Student: The target is a type II toxin-antitoxin system RelE family toxin from Corynebacterium.

Target sequence: MKFTKQATKELRKIRQGNPDIFRKIRESIKDLAENPFPNGYKKLKGEDDAYRIRVGSYRVLYTVKDAELLIEVFRVGPRGDVYKHITQ

Starting nanobody, numbered sequentially along the chain: QVQLQESGGGLVQAGGSLRLSCAASGSISTILQTGWYRQAPGKQRELLASILANGKTTYADSVKDRFTISRDNAKNTVYLQINSLKPEDTAVYYCNSHISLRGGSSDEYWGQGTQVTVSS

Modelled complex:
């Protein structure tokens, strides 16, 4: 499981501002290692191998690579923020 | 283009067994995940079992004692062994795979389904 610099910054802000939602987001990200395609996932248009899950009003955007099932979280934030600069 | 083709369905007596196959063809780099589903007439489609590229498996409680999912990476094929079959297992069985293509893109694919009919 890897995190981009942007996702790490976003997680840090969420932890500081809302520890309860941060805990739920962290558990949902941990569960992706067990199943990268959980109920309610969505493939993102315009981004190769990119997906998102929902945690309340927040979204976790991630990629899944090859037979290693290497997951990289690249955005975490409210719905209105995470889709800037990507096709939904 | 990727195609999924199920096979191995048919008519079987209660207590019998079948081995279903889900064969993927095309410009495939990796099958990231495959799930087996079934749908009986008038019922919702239900997930039975899944297998990840790393070999991890998950089963629905209703079938965990009788069904076994496995894969053969060399053949790009995922199997569902269905044992101790009951008339209530009668359904169309579908495979669904998340597949990474050569060139890095990935997508979700469905097979057309294979009929399993269990007679008493």
């Amino acid at each position: 499981m890897k995190f981009t610099k942007q996702a790490t910054k976003e997680l840090r802000k969420i932890r500081q501002g809302n520890p309860d939602i941060f805990r739920k987001i962290r558990e949902s990200i941990k569960d992706l290692a067990e199943n990268p395609f959980p109920n309610g996932y969505k493939k993102l248009k315009g981004e190769d191998d990119a997906y998102r899950i929902r945690v309340g009003s927040y979204r976790v955007l991630y990629t899944v690579k090859d037979a290693e099932l290497l997951i990289e979280v690249f955005r975490v934030g409210p719905r209105g923020d995470v889709y800037k600069h990507i096709t939904q | 283009q990727v195609q999924l083709q199920e096979s191995g369905g048919g008519l079987v007596q209660a207590g019998g067994s079948l081995r279903l196959s889900c064969a993927a063809s095309g410009s495939i780099s990796t099958i990231l995940q495959t799930g087996w589903y079934r749908q009986a007439p008038g019922k919702q489609r239900e997930l039975l079992a899944s297998i990840l590229a790393n070999g991890k498996t998950t089963y629905a409680d209703s079938v965990k004692d009788r069904f076994t999912i496995s894969r053969d990476n060399a053949k790009n094929t995922v199997y569902l062994q269905i044992n101790s079959l009951k008339p209530e297992d009668t359904a169309v069985y579908y495979c669904n795979s998340h597949i990474s293509l050569r060139g890095g893109s990935s997508d979700e694919y469905w097979g057309q389904g294979t009929q399993v009919t269990v007679s008493s």

Tutor: The structures are models, so every effect on binding is a prediction drawn from them, not a measurement.

Student: The first design is Ser105→Arg + Ser106→Leu, in CDR3. Ser105 grazes the target's Asp48, and Ser106 hydrogen-bonds to its Tyr51. Is affinity expected to increase?

Tutor: Yes, an increase is expected, and this becomes the incumbent. Arg105 finds no steady partner, while Leu106 brushes the target's Phe37, Lys43, Asp49 and Tyr51. The pose shifts: the binder's Ser50 gains a hydrogen bond to target Asn35, and its Lys56 loses a salt bridge to Glu34. The repositioning may matter, but neither change can be credited alone.

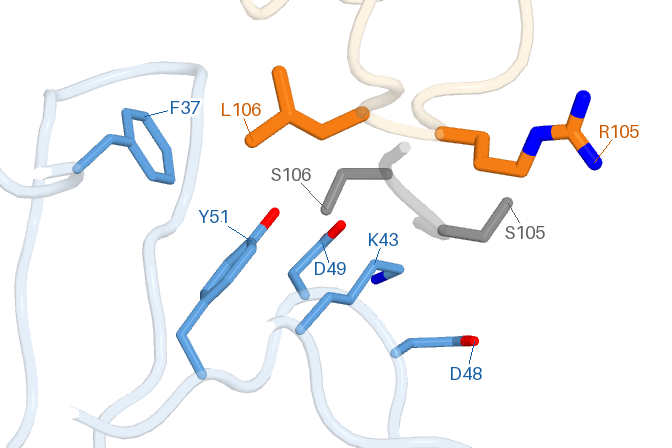
Ser105→Arg + Ser106→Leu near Phe37, Lys43, Asp48, Asp49 and Tyr51, with old side chains gray, new ones orange and target residues blue. These views use one predicted model apiece and draw its polar contacts as dashes; only those that persist from model to model count as bonds in the text.

Student: Next is Gln33→Ala + Lys56→Tyr. In CDR1, Gln33 hydrogen-bonds to the target's Asn35 and rests on Phe37; in CDR2, Lys56 lies against Glu34. Is the modelled association less stable?

Tutor: Yes, it becomes less stable, and no reliable pose emerges. Alanine may be too short to cover Phe37, or the positive charge near Glu34 may be missed.

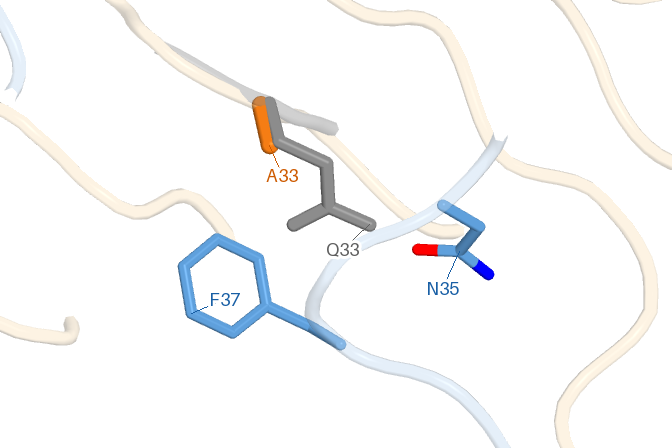
Gln33→Ala beside the target's Asn35 and Phe37.

Student: In CDR3, His98 sits against the target's Phe37 and Tyr41, hydrogen-bonding to the latter. Is the His98→Val variant predicted to bind worse than the incumbent?

Tutor: Yes, far worse, with no dependable pose. Valine cannot make that hydrogen bond, which may matter in these surroundings.

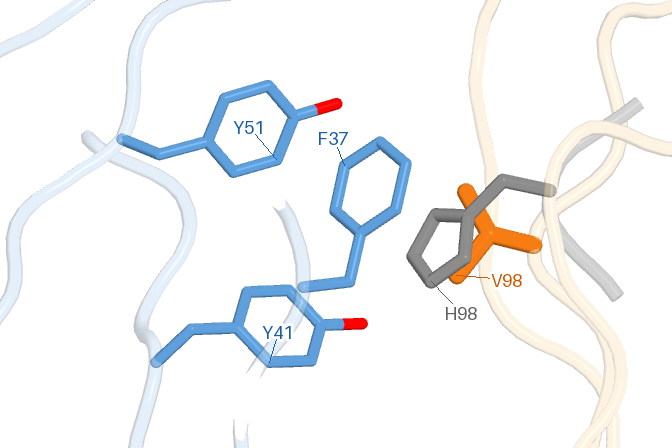
His98→Val among the target's Phe37, Tyr41 and Tyr51.

Student: Does Gln33→His + Lys56→Arg cost any predicted binding? The old residues touch the target's Asn35 and Phe37, and its Glu34, respectively.

Tutor: No, binding holds about level, so the incumbent stays. His33 keeps glutamine's contacts. Arg56 still lies on Glu34 and hydrogen-bonds to the backbone of target Ala33, while the binder's Ser50 lets go of Asn35. Similar chemistry probably does a similar job.

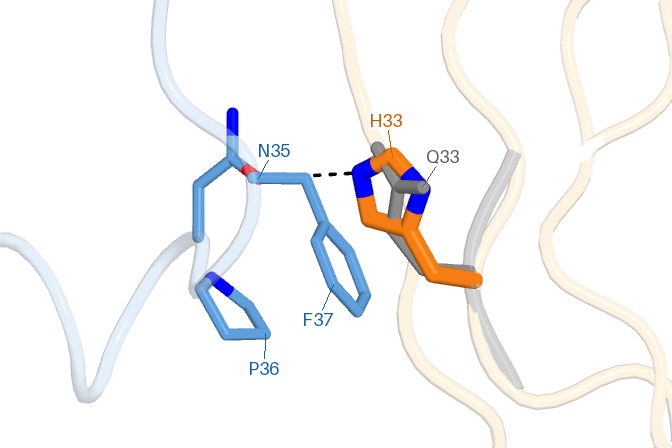
Gln33→His near the target's Asn35, Pro36 and Phe37.

Student: Take Ser50→Thr + His98→Asn. Ser50, in CDR2, hydrogen-bonds to the target's Asn35, and His98 contacts Phe37 and Tyr41. Should we expect higher affinity?

Tutor: No; a decrease is expected, and the pose is uncertain. Asparagine may not replace histidine's ring against the aromatics, though threonine's extra methyl could also be responsible.

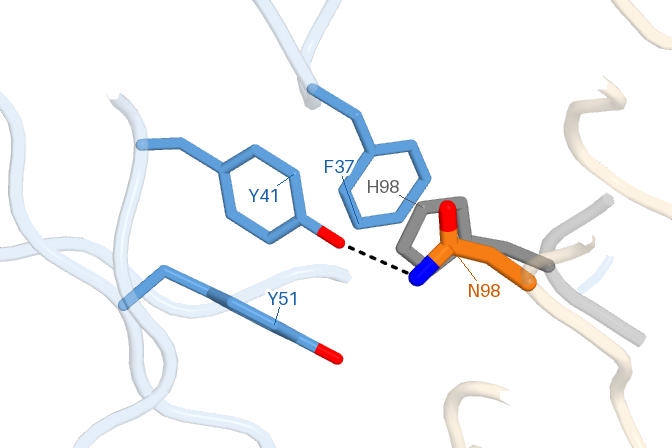
His98→Asn facing the target's Phe37, Tyr41 and Tyr51.

Student: Glu108, in CDR3, hydrogen-bonds to the target's Tyr41. Does Glu108→Ala make the predicted complex less stable?

Tutor: No, it becomes more stable, giving a new incumbent. Ala108 has no steady target contact, so the contacts don't explain the gain. Perhaps the hydrogen bond never repaid the cost of drawing a carboxylate away from water.

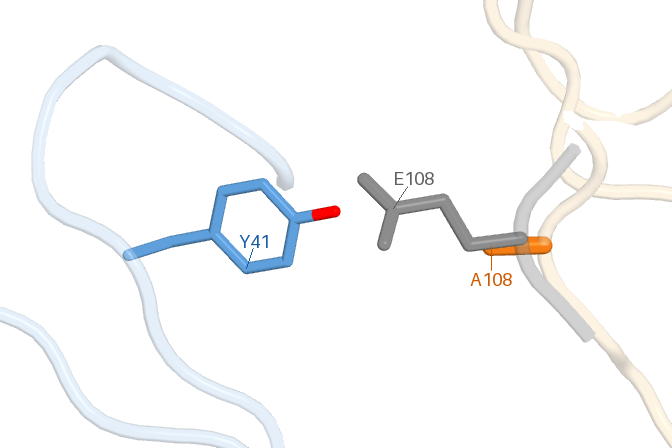
Glu108→Ala next to the target's Tyr41.

Student: In this incumbent, Leu106 leans on the target's Val64. Is Leu106→Asn a worse binder in the predictions?

Tutor: Yes, it is worse, and we keep leucine. Asn106 hydrogen-bonds to the target's Asp49, Tyr51 and Val64 backbone, but the binder's Gln33 and Ser50 lose their bonds to Asn35. Satisfying one part of the interface may pull another out of place.

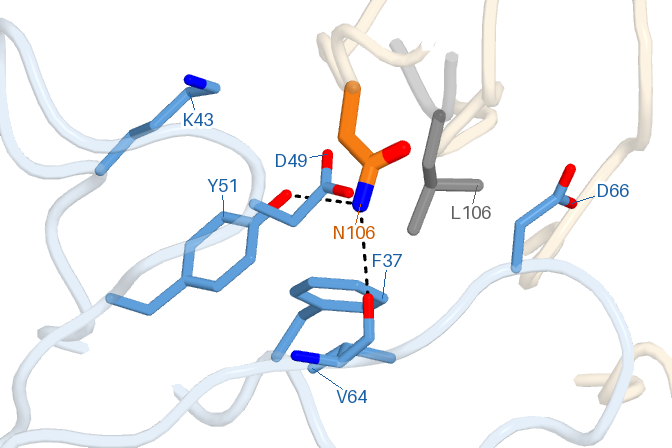
Leu106→Asn with the target's Phe37, Lys43, Asp49, Tyr51, Val64 and Asp66.

Student: What about His98→Val + Leu106→Asn? His98 touches the target's Phe37 and bonds to Tyr41, and Leu106 touches Val64. Is there a predicted cost?

Tutor: No, it gains a great deal and becomes the incumbent. Asn106 makes the same hydrogen bonds as before, Val98 nestles against Phe37 and Tyr41, and the binder's Asn96 now bonds to Tyr41. Each change lost separately, although valine was tried while Glu108 was still present. Plausibly the smaller valine lets CDR3 settle around Asn106 while Asn96 takes over histidine's bond.

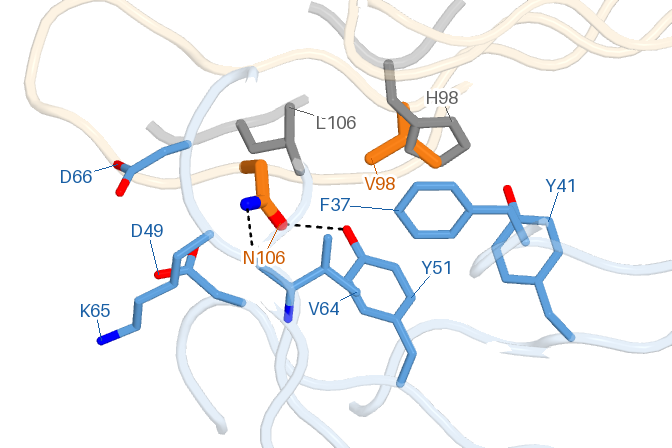
His98→Val + Leu106→Asn near the target's Phe37, Tyr41, Asp49, Tyr51 and Val64.

Student: With Val98 against the target's Phe37 and Tyr41, is Val98→Asp expected to raise affinity?

Tutor: No; a large decrease is expected. Asp98 touches both rings and hydrogen-bonds to Tyr41, but the binder's Asn96 loses Tyr41 and its framework Leu47 loses Asn39. Burying a charge among aromatic rings probably costs more than the bond returns.

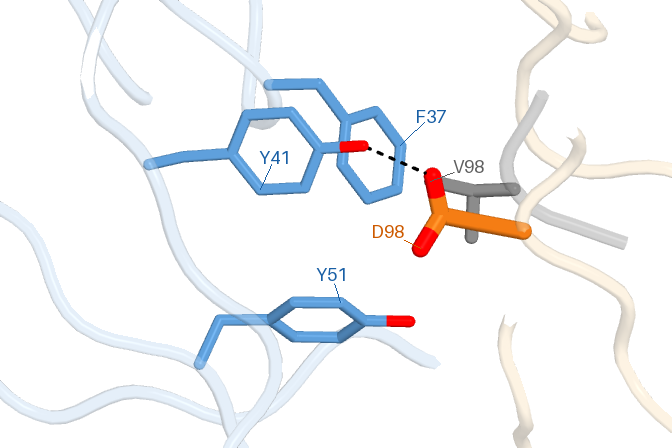
Val98→Asp among the target's Phe37, Tyr41 and Tyr51.

Student: Now Leu52→Tyr + Asp107→Trp. Leu52, in CDR2, contacts the target's Asn35, Pro36 and Leu69; Asp107, in CDR3, contacts Lys43. Does the computed association weaken?

Tutor: Yes, it is much less stable, with no trustworthy pose. Tyrosine may overfill leucine's space, and tryptophan removes a negative charge beside Lys43. Either could do the damage.

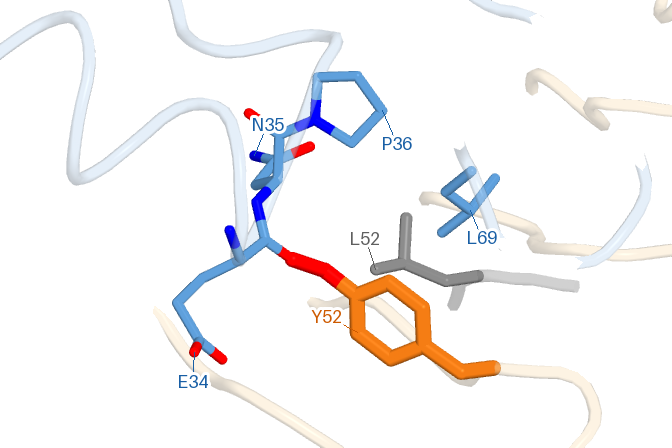
Leu52→Tyr near the target's Glu34, Asn35, Pro36 and Leu69.

Student: In CDR1, Thr30 just reaches the target's Ala67, and Gln33 lies on Phe37. Is Thr30→Ile + Gln33→Phe predicted to be worse than the incumbent?

Tutor: No, it is better, and both changes carry forward. Ile30 still only skims Ala67, while Phe33 lies on Phe37. Ring-against-ring packing is a plausible reason, but neither change is tested alone.

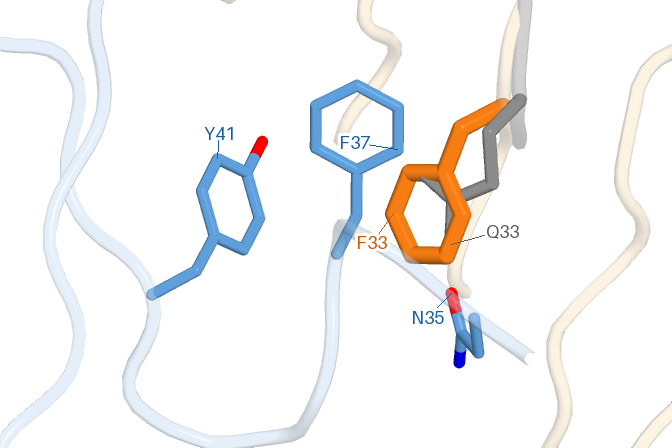
Gln33→Phe beside the target's Asn35, Phe37 and Tyr41.

Student: Ser50 now makes only glancing contact with the target's Asn35. Does Ser50→Asn cost anything in the model?

Tutor: No, binding is about the same, and serine stays. Asn50 is just as loosely engaged, and the binder's Leu52 slips off Pro36. Position 50 seems to contribute little here.

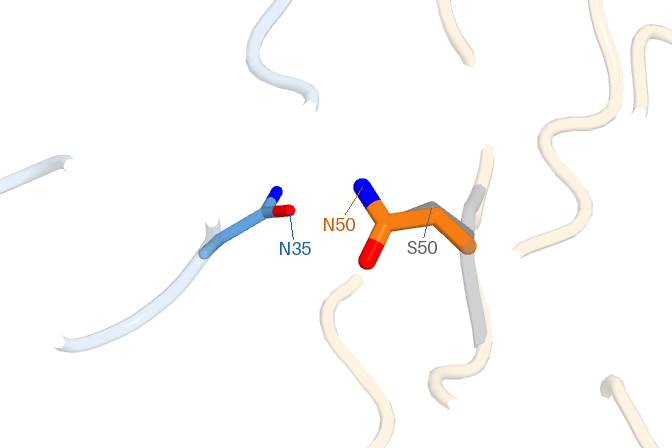
Ser50→Asn next to the target's Asn35.

Student: Consider Leu32→Tyr + Arg105→Glu. Leu32, in CDR1, rests on the target's Leu69, and Arg105 now forms a salt bridge with Asp48. Is an affinity increase expected?

Tutor: No; a large decrease is. Tyr32 reaches the target's Phe37, Asp66 and Leu69 and bonds to the Asp66 backbone, but Glu105 puts a negative charge close to Asp48. Trading attraction for repulsion is the likelier cause, though tyrosine's bulk may contribute.

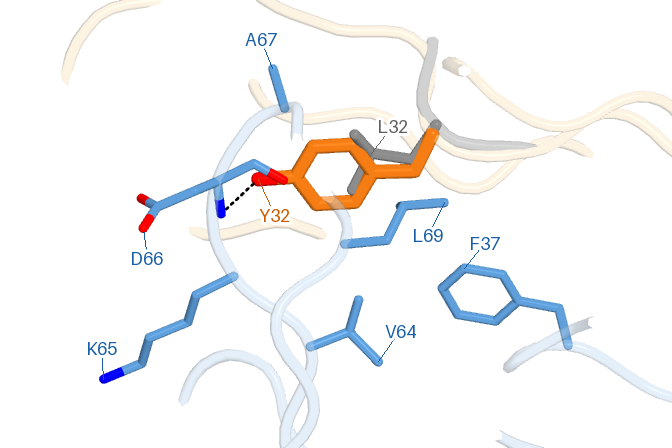
Leu32→Tyr near the target's Phe37, Asp66, Ala67 and Leu69.

Student: In CDR3, Gly104 grazes the target's Asp49, and Ala108 now touches Tyr41. Does Gly104→Tyr + Ala108→Phe destabilize the predicted association?

Tutor: Yes, it becomes less stable. Tyr104 finds no lasting contact. Phe108 meets Tyr41 and Lys43, while the binder's Asp107 loses Lys43. The ring may crowd out its neighbor, or the loop may need glycine's flexibility.

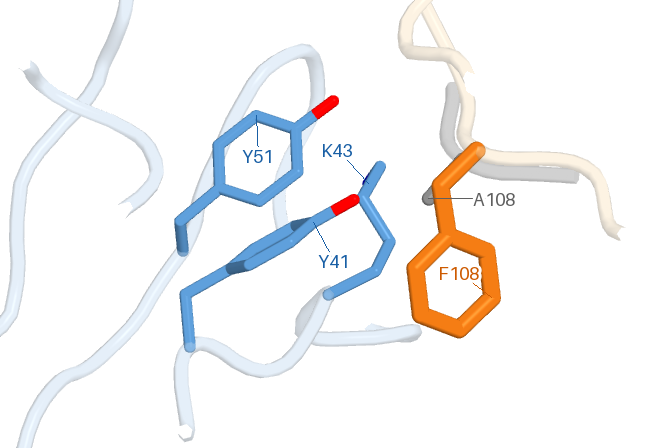
Ala108→Phe beside the target's Tyr41, Lys43 and Tyr51.

Student: Is Leu32→Glu + Asp107→Glu predicted to bind worse? Leu32 contacts the target's Leu69, and Asp107 its Lys43.

Tutor: Yes, far worse. Glu32 ends up by the target's Asp66, where like charges should repel. Glu107 fails to hold Lys43 despite keeping the charge, and the binder's Arg105 loses its salt bridge to Asp48. Both changes are suspects.

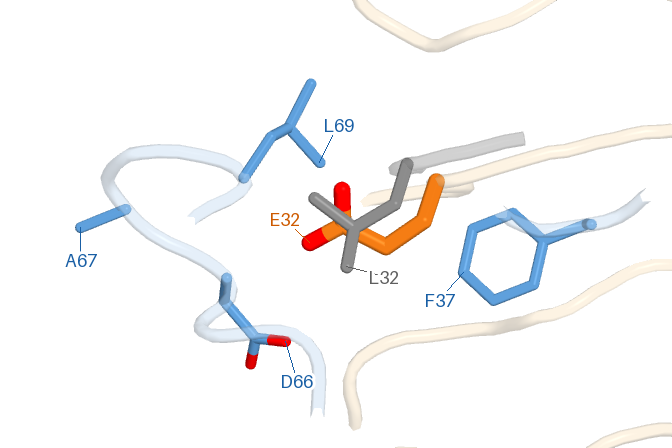
Leu32→Glu near the target's Phe37, Asp66, Ala67 and Leu69.

Student: Does Leu52→Val + Asp107→Tyr cost predicted binding? Leu52 spans the target's Asn35, Pro36 and Leu69, while Asp107 meets Lys43.

Tutor: Yes, much is lost. Val52 reaches only Leu69, Tyr107 has no steady partner, and the binder's Leu32 and Arg105 lose packing too. Valine looks too short, but every design replacing Asp107 has also fared badly, so the blame cannot be divided.

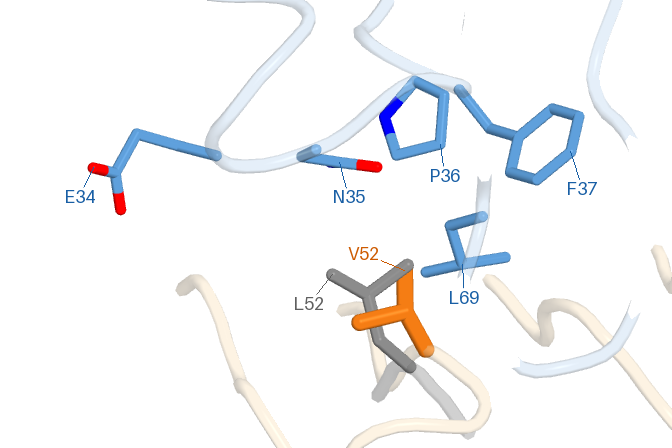
Leu52→Val near the target's Asn35, Pro36, Phe37 and Leu69.

Student: Val98 now touches the target's Phe37, Tyr41 and Tyr51, and Ala108 touches Tyr41. Is Val98→Thr + Ala108→Tyr expected to increase affinity?

Tutor: No; expect a large decrease. Thr98 keeps Phe37 and Tyr51 but trades packing on Tyr41 for a hydrogen bond. Tyr108 moves onto Lys43, which the binder's Asp107 loses, and Arg105 loses packing on Asp48. Polarity at 98 or bulk at 108 could explain it.

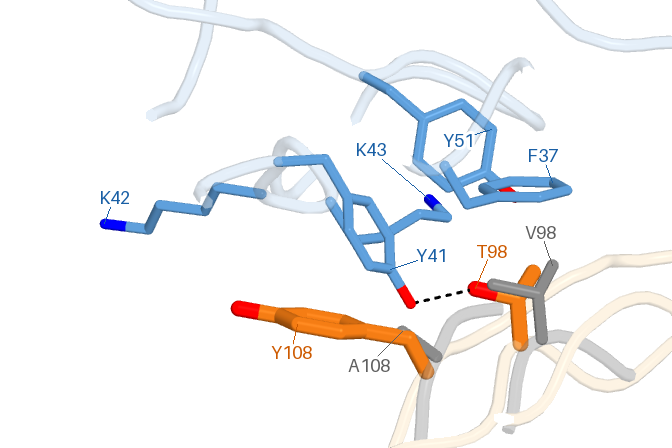
Val98→Thr + Ala108→Tyr near the target's Phe37, Tyr41, Lys43 and Tyr51.

Student: Phe33 lies on the target's Phe37, and Arg105 pairs with Asp48. Does Phe33→Arg + Arg105→Ser make the modelled association less stable?

Tutor: Yes, far less stable, and the binder adopts a different pose. Arg33 bonds to the target's Asp66 backbone and touches Leu69, while Ser105 has no steady contact. Losing both the ring contact and the salt bridge probably unseats it.

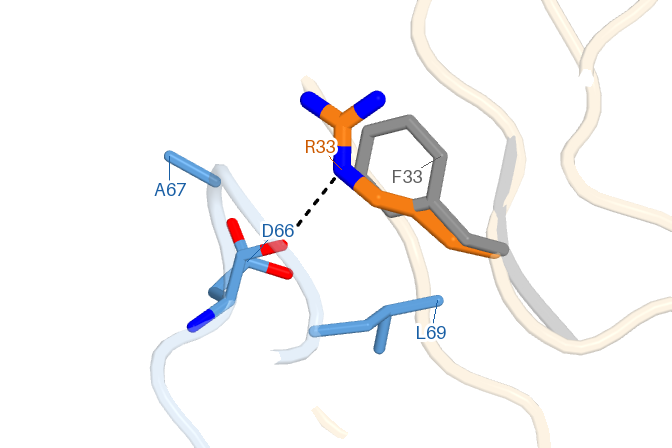
Phe33→Arg near the target's Asp66, Ala67 and Leu69, with the old binder laid onto the new pose.

Student: Which design is best overall?

Tutor: The incumbent, carrying Thr30→Ile + Gln33→Phe + His98→Val + Ser105→Arg + Ser106→Asn + Glu108→Ala. It is predicted to bind far better than the start, with a confidently modelled interface.

Final sequence: QVQLQESGGGLVQAGGSLRLSCAASGSISIILFTGWYRQAPGKQRELLASILANGKTTYADSVKDRFTISRDNAKNTVYLQINSLKPEDTAVYYCNSVISLRGGRNDAYWGQGTQVTVSS

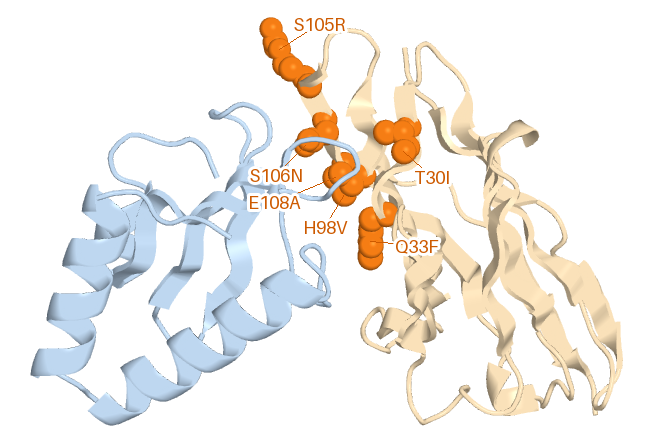
The whole final complex, with the target pale blue, the binder pale orange and side chains that differ from the start as orange spheres.

Student: What does this target want from a binder?

Tutor: The predictions favor nonpolar cover for the target's Phe37, Tyr41 and Tyr51, supplied by binder Phe33 on Phe37 and a compact Val98 against all three. Binder Asn96 hydrogen-bonds to Tyr41, with a small Ala108 alongside. Leucines at binder positions 32 and 52 cover target Leu69, with Leu52 also reaching Asn35 and Pro36.

Around that patch, they favor matched charges: binder Arg105 with Asp48, Lys56 with Glu34, and Asp107 beside Lys43. Binder Asn106 hydrogen-bonds to Asp49, Tyr51 and the Val64 backbone, but pays off only in the company of Val98.

They disfavor a buried acid at binder position 98. With less certainty, because the changes came in pairs, they also disfavor acids at 32 or 105, large rings at 108, and resizing Leu52 or Asp107. An added hydrogen bond is no guarantee of better predicted binding, and a change that loses in one setting can win beside a different neighbor.